The target was a cyclophilin-like domain-containing protein from the Terrabacteria group.

Target sequence: MYITVGDQTLTATFADNPSAEEFRALLDQGPVTVTMEDYGGFEKVGPLGAPLTRSDERITTQPGDIILYQGDQITIYYDTNTWTFTRLARIDDPSGLRELLGDGTVQVTFSLA

Starting nanobody sequence: EVQLLESGGGEVQPGGSLRLSCAASGFTLSEYQMSWYRQAPGKQREWVSVIDMDSFIDYAESVKGRFTISRDNAKNTLYLQMSSLRAEDTAVYYCTSVEIDPDRPLRGKRYWGQGTLVTVKP

Backbone model:
Amino acid sequence: MYITVGDQTLTATFADNPSAEEFRALLDQGPVTVTMEDYGGFEKVGPLGAPLTRSDERITTQPGDIILYQGDQITIYYDTNTWTFTRLARIDDPSGLRELLGDGTVQVTFSLA
Amino acid sequence: EVQLLESGGGEVQPGGSLRLSCAASGFTLSEYQMSWYRQAPGKQREWVSVIDMDSFIDYAESVKGRFTISRDNAKNTLYLQMSSLRAEDTAVYYCTSVEIDPDRPLRGKRYWGQGTLVTVKP
């Protein structure tokens, strides 16, 4: 999977669960662009635009985690938070992720190619 | 007026132990997600451990089995018991709190203490 912010593109690996499979299927239909905002100083979050099946677990996030919150919000973590979440993917190299995402609202595109 | 005050840092030999304390004021500690972070010289700040409102506990892999997070609700105090200390544990240790509101997306805030220095001598 690819994650594009501005002119920068990162690679990520899908998690092994039904929710991640549904997310992959959604991206197979074309790129998904999400307007994402900061929450709590640890994540960017935005509406996915389509509900996915939840595979919730108690998770402490790490920088680079791509999380589904309550089935309809997608998040990119750049710090830790502990809550009941569904893991969709993880960015392969999260170095510099906080700088890339910047402060405030950002457009993020998820794609298979 | 949230305040977090760390204490218990100091110099210690390799293999030694220290207990860090974080006194909280302005909020009830047990109602918040409480964490320890650390920052070694020249490195980015990294997460160490968490205890949440439901007493769920987790650790960074690098400290698992050596560090124990706990809290005393009567004293409104968070603890980090550190044992089997190594040179790479040398850092400023920070206490943090986050209020997570599931009904208000995008409104959480993390509070930080001023830090306490732990030095593990070579």
């Amino acid at each position: 999977m690819y994650i594009t912010v501005g002119d920068q593109t990162l690679t990520a690996t899908f998690a092994d669960n039904p929710s991640a499979e549904e997310f992959r299927a959604l991206l197979d239909q074309g790129p998904v662009t999400v307007t994402m905002e900061d929450y709590g100083g640890f994540e960017k979050v935005g509406p996915l635009g389509a509900p996915l099946t939840r595979s919730d677990e108690r998770i402490t996030t790490q920088p680079g985690d791509i999380i589904l919150y309550q089935g309809d919000q997608i998040t990119i973590y750049y710090d830790t938070n502990t809550w009941t979440f569904t893991r969709l993917a993880r960015i392969d190299d999260p170095s510099g992720l906080r700088e890339l995402l910047g402060d405030g609202t950002v457009q993020v595109t998820f794609s298979l190619a | 007026e949230v305040q977090l005050l760390e204490s218990g840092g100091g110099e210690v030999q390799p293999g030694g132990s220290l207990r860090l304390s974080c006194a909280a004021s302005g909020f009830t500690l047990s109602e918040y997600q409480m964490s320890w972070y650390r920052q070694a010289p020249g490195k980015q700040r990294e997460w160490v451990s968490v205890i949440d409102m439901d007493s769920f506990i987790d650790y960074a892999e690098s400290v698992k089995g050596r560090f124990t997070i706990s809290r005393d609700n009567a004293k409104n105090t968070l603890y980090l018991q550190m044992s089997s200390l190594r040179a790479e544990d040398t850092a400023v240790y920070y206490c943090t709190s986050v209020e997570i509101d599931p009904d208000r997306p995008l409104r959480g805030k993390r509070y930080w203490g001023q830090g306490t220095l732990v030095t593990v001598k070579p």

Binding was never measured, so every structure and outcome described here is a computed prediction.

## Step 1: Position 108

Incorporating Gly108→Ile in the binder's CDR3 (residues are numbered sequentially along each chain) left predicted affinity about the same. Glycine had formed a backbone-to-backbone hydrogen bond with target Gly40. The variant could not be placed reliably, so the fate of that bond was unclear. The starting design remained the parent, the best design so far.

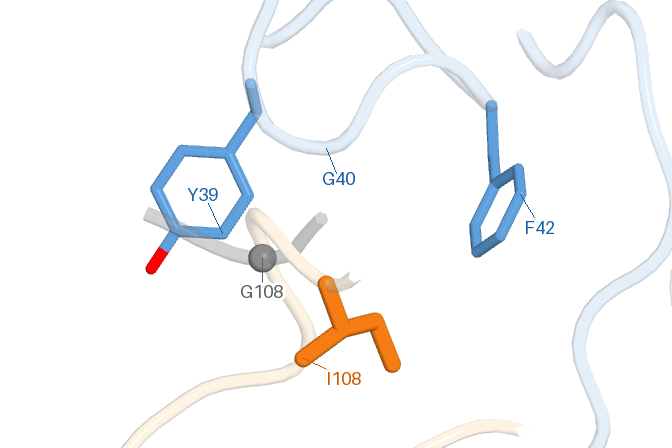
Gly108→Ile near target Tyr39, Gly40 and Phe42, with the old residue gray, the new one orange and target residues blue. Only one of the repeated predictions is pictured each time, with dashes for its possible hydrogen bonds; some don't hold up in repeat predictions, and the text doesn't count them.

## Step 2: Position 53

For Met53→Ala in CDR2, the computed verdict was neutral. Methionine had rested against target Trp83, whereas alanine made no lasting contact, suggesting that this packing contributed little. The parent was kept.

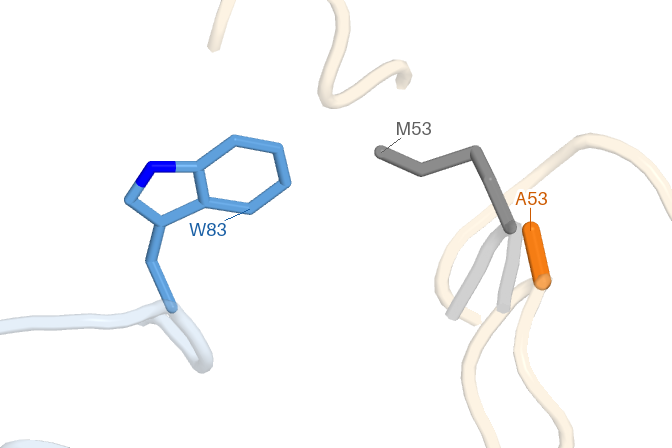
Met53→Ala beside target Trp83.

## Step 3: Positions 54 and 58

Once Asp54→Trp + Asp58→Leu were introduced in CDR2, predicted binding weakened, and the pair was dropped. Asp54 had formed a salt bridge with target Arg58, and binder Asp58 a hydrogen bond with target Thr60. Hydrophobic replacements probably suited these polar partners poorly, but the new pose was uncertain and neither substitution was tested alone.

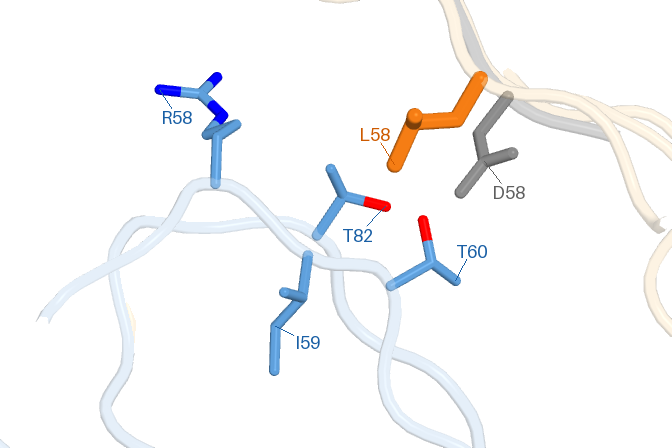
Asp58→Leu near target Arg58, Ile59, Thr60 and Thr82.

## Step 4: Positions 105 and 106

The CDR3 mutant Pro105→Gly + Leu106→Arg looked like an improvement in the prediction and became the parent. Both old residues had only grazed the target around Tyr39. In a shifted pose, Gly105 brushed target Asn81 and Trp83, while Arg106 lay against target Phe42, formed a salt bridge with Asp79 and made a backbone hydrogen bond to Asn81.

Binder Arg104 also gained contacts with target Tyr39, Glu43 and Tyr69, although binder Gln33, Tyr37 and Val98 lost interactions. A more flexible loop and an added charge may both have helped.

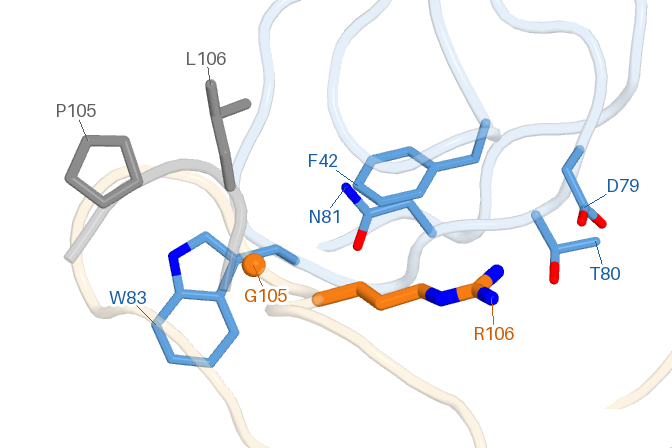
Pro105→Gly + Leu106→Arg near target Phe42, Asp79, Asn81 and Trp83, with the old binder overlaid on the new pose.

## Step 5: Position 107

Arg107→Ala in CDR3 yielded a binder predicted to grip the target far more firmly, and it was carried forward. Arginine had found no stable partner, whereas alanine's methyl group settled against target Phe42.

The pose shifted again, restoring hydrogen bonds from binder Gln33 and Tyr37 to target Asn81 and Asp79, respectively, while binder Val50 and Arg104 gave up contacts. The smaller side chain probably let the loop seat better.

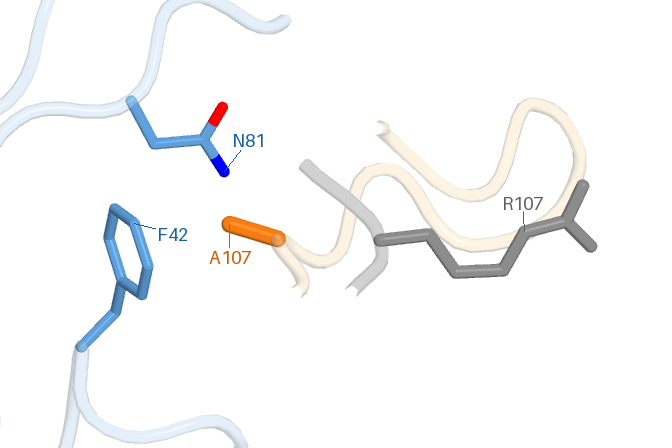
Arg107→Ala beside target Phe42 and Asn81.

## Step 6: Position 107

The predicted affinity of the Ala107→Pro variant came out behind the parent's. Proline exchanged packing against target Phe42 for contacts with Asn81 and Trp83 and a backbone hydrogen bond to Tyr39. Despite new packing elsewhere, binder Gln33 and Tyr37 lost their restored hydrogen bonds, perhaps because the rigid ring reshaped the loop. Alanine stayed.

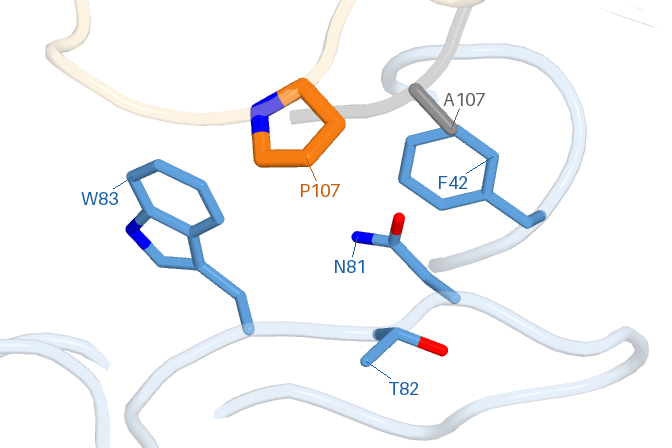
Ala107→Pro among target Phe42, Asn81, Thr82 and Trp83.

## Step 7: Positions 33 and 52

Incorporating Gln33→Thr + Asp52→Gly reduced predicted affinity, so the parent stood. Gln33 in CDR1 had both packed and hydrogen-bonded with target Asn81 and Thr82, and Asp52 in CDR2 had formed a salt bridge with target Arg58. Neither shorter replacement held a contact, and either loss could have been responsible.

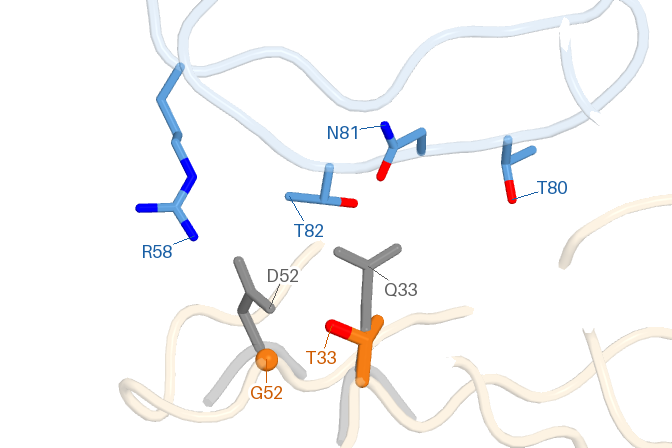
Gln33→Thr + Asp52→Gly near target Arg58, Thr80, Asn81 and Thr82.

## Step 8: Positions 53 and 106

For Met53→Val + Arg106→Tyr, the computed verdict was a large loss, and neither was kept. In this parent, Arg106 lay against target Tyr39 and Tyr69 and paired its charge with Glu43. Uncharged tyrosine instead met target Trp83, and binder Gln33 and Tyr37 lost hydrogen bonds.

Valine gave up only a glancing contact with target Trp83. Since alanine had been tolerated at 53, position 106 seemed the likelier cause, though it was not isolated.

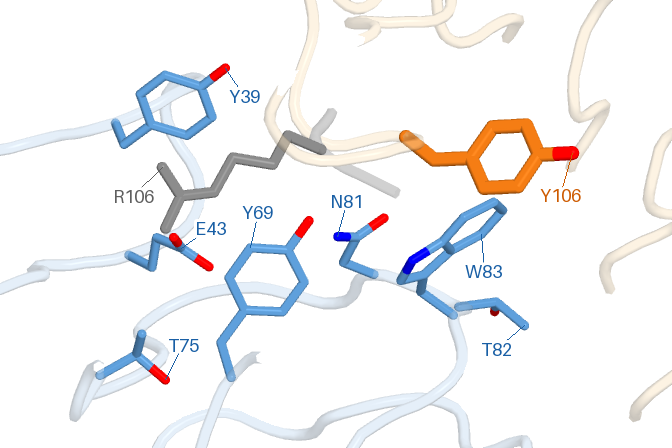
Arg106→Tyr with target residues including Tyr39, Glu43, Tyr69 and Trp83.

## Step 9: Position 107

Once Ala107→Trp was introduced, the nanobody became a far weaker binder in the prediction, and the parent was retained. No reliable pose emerged. Plausibly, the bulky indole could not fit where alanine had met target Phe42, consistent with arginine's poorer showing there.

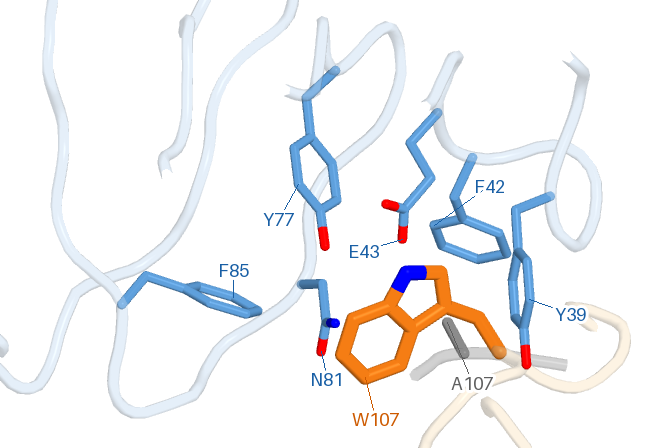
Ala107→Trp overlaid on the parent's pose, near target Tyr39, Phe42, Asn81 and Phe85.

## Step 10: Position 56

The CDR2 mutant Phe56→Gln looked like a setback for modelled binding and was discarded. The aromatic ring had covered target Arg58 and Thr82, whereas glutamine packed only against Arg58. A broad, flat side chain apparently spanned the two better.

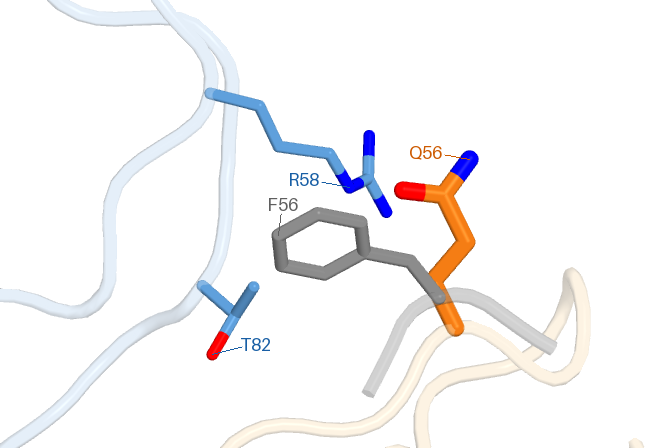
Phe56→Gln beside target Arg58 and Thr82.

## Step 11: Position 52

Asp52→Thr yielded a binder expected to hold the target more firmly, and it became the parent. The salt bridge to target Arg58 gave way to a hydrogen bond, and threonine added packing against target Thr82. With binder Asp54 still pairing with that arginine, a side chain offering both a hydroxyl and a methyl group may have been worth more than another charge.

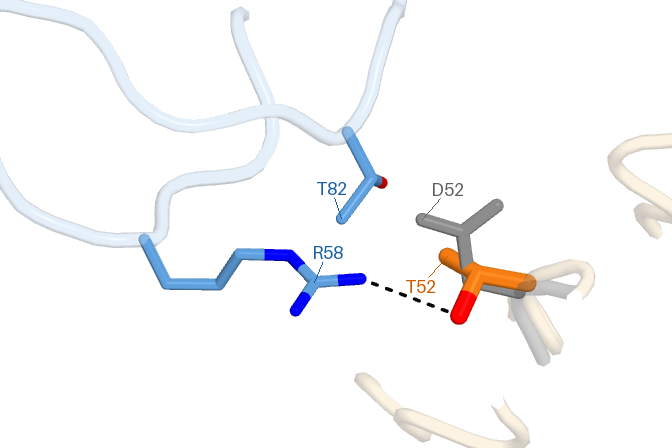
Asp52→Thr beside target Arg58 and Thr82.

## Step 12: Position 50

The computed affinity of the Val50→Tyr variant came out far behind the parent's, so valine stayed. This CDR2 residue had only skimmed target Thr60 and Thr82, but light contact need not mean spare room. Tyrosine may have crowded the interface, although its pose was too uncertain to tell.

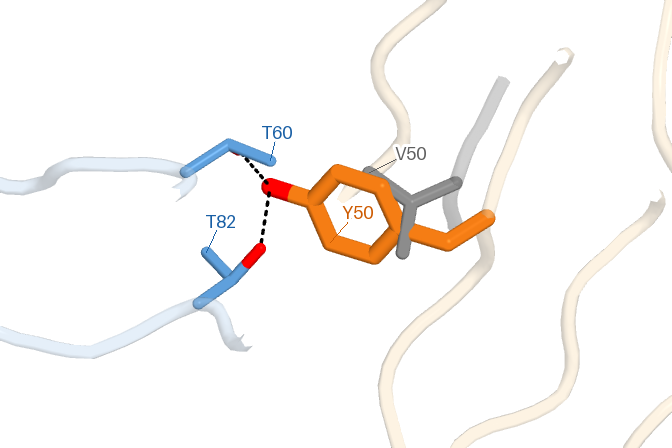
Val50→Tyr near target Thr60 and Thr82.

## Step 13: Position 105

Incorporating Gly105→Ile sharply reduced predicted affinity, and the substitution was dropped. Glycine's backbone had hydrogen-bonded to target Asn81, while isoleucine found no steady partner. The pose moved, and despite new contacts elsewhere, binder Trp47, Arg104 and Arg106 lost interactions with target Gln62, Tyr69 and Tyr39, respectively. The loop may have needed a backbone conformation that a branched side chain disfavors.

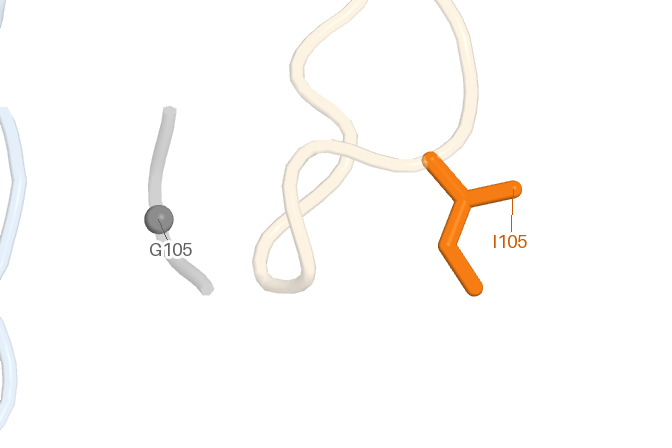
Gly105→Ile, with the old binder overlaid on the new pose and no target residue near enough to draw.

## Step 14: Position 105

For Gly105→Lys, the computed verdict was a large loss, leaving the parent in place. Lysine also forfeited the bond to target Asn81, and binder Arg104 again lost its backbone bond to target Tyr69. That such different side chains fared alike pointed to glycine's small size or backbone freedom as the useful property.

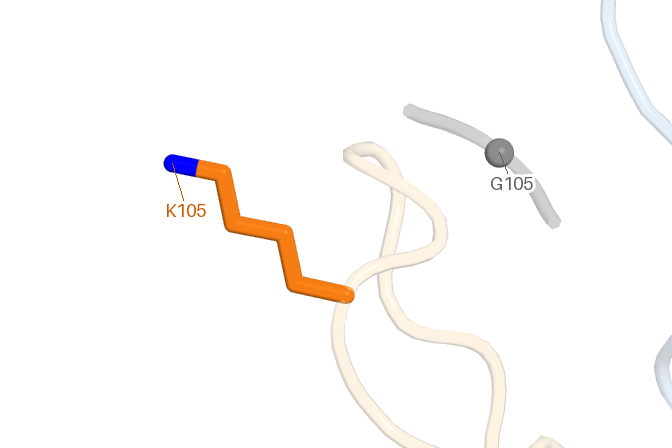
Gly105→Lys, with the old binder superimposed on the new pose and no target residue within drawing range.

## Step 15: Position 107

Once Ala107→Pro was introduced into the parent now carrying Thr52, predicted binding became far weaker, and alanine was again retained. Proline kept alanine's packing against target Phe42 and Asn81 and added Tyr39. However, binder Gln33 lost its hydrogen bond to the backbone of target Thr82, and binder Trp47 left target Gln62. These losses elsewhere may have outweighed the extra local packing.

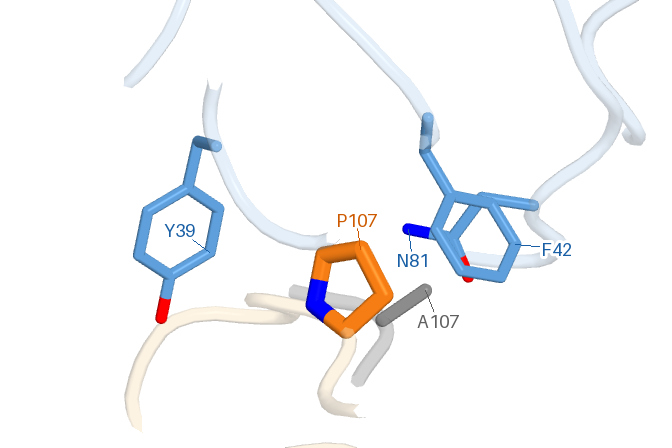
Ala107→Pro among target Tyr39, Phe42 and Asn81.

## Step 16: Position 104

The CDR3 mutant Arg104→Thr looked like a wash in the prediction and was not adopted. Arginine had bonded to target Tyr69 through its backbone, whereas threonine only brushed Tyr69 and Trp83. Neither that bond nor the charge seemed essential.

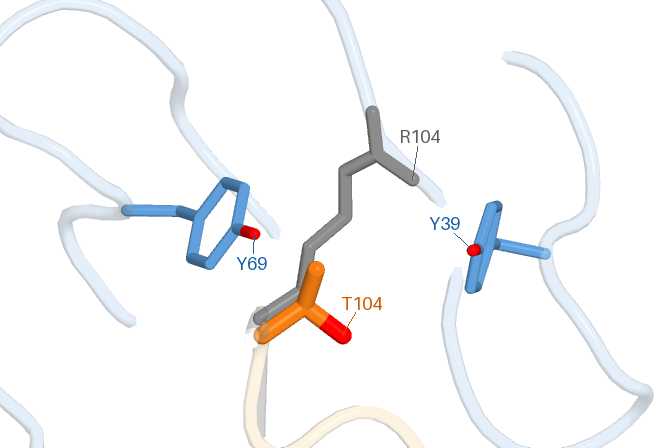
Arg104→Thr near target Tyr39 and Tyr69.

## The resulting design

The best design came from step 11 and carried Asp52→Thr + Pro105→Gly + Leu106→Arg + Arg107→Ala. Its predicted binding ranked far above that of the start, and its interface was modelled with confidence.

Final sequence: EVQLLESGGGEVQPGGSLRLSCAASGFTLSEYQMSWYRQAPGKQREWVSVITMDSFIDYAESVKGRFTISRDNAKNTLYLQMSSLRAEDTAVYYCTSVEIDPDRGRAGKRYWGQGTLVTVKP

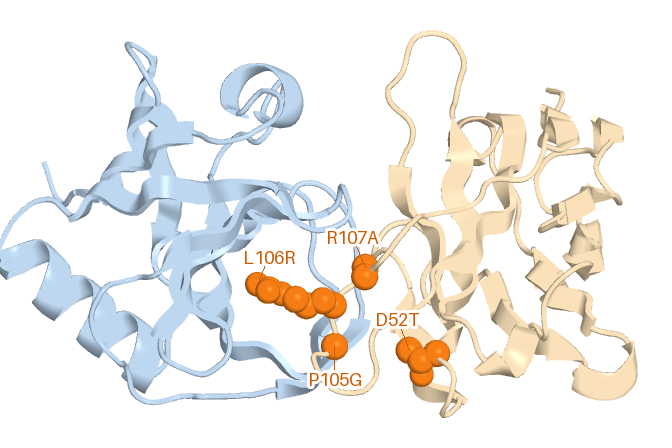
The final complex, with the target pale blue, the binder pale orange and side chains that differ from the start as orange spheres.

## What the predictions favored

In CDR3, the predictions favored glycine at 105, bonding through its backbone to target Asn81, and a small alanine at 107 against target Phe42. Arginine at 106 appeared to suit target Glu43, Tyr39 and Tyr69, though that position was only ever changed alongside another.

In CDR2, they favored threonine at 52 and an aromatic ring at 56, both spanning target Arg58 and Thr82. Paired substitutions gave less direct support for keeping binder Asp54, Asp58 and, in CDR1, Gln33 as polar partners for target Arg58, Thr60 and Asn81. Binder Tyr37, Trp47, Val98, Ile100 and Arg110 also lined the interface but were never varied, while positions 53, 104 and 108 each tolerated a substitution.

The predictions argued against replacing Gly105, placing proline or a large residue at 107, putting tyrosine at 50, or making both 54 and 58 hydrophobic.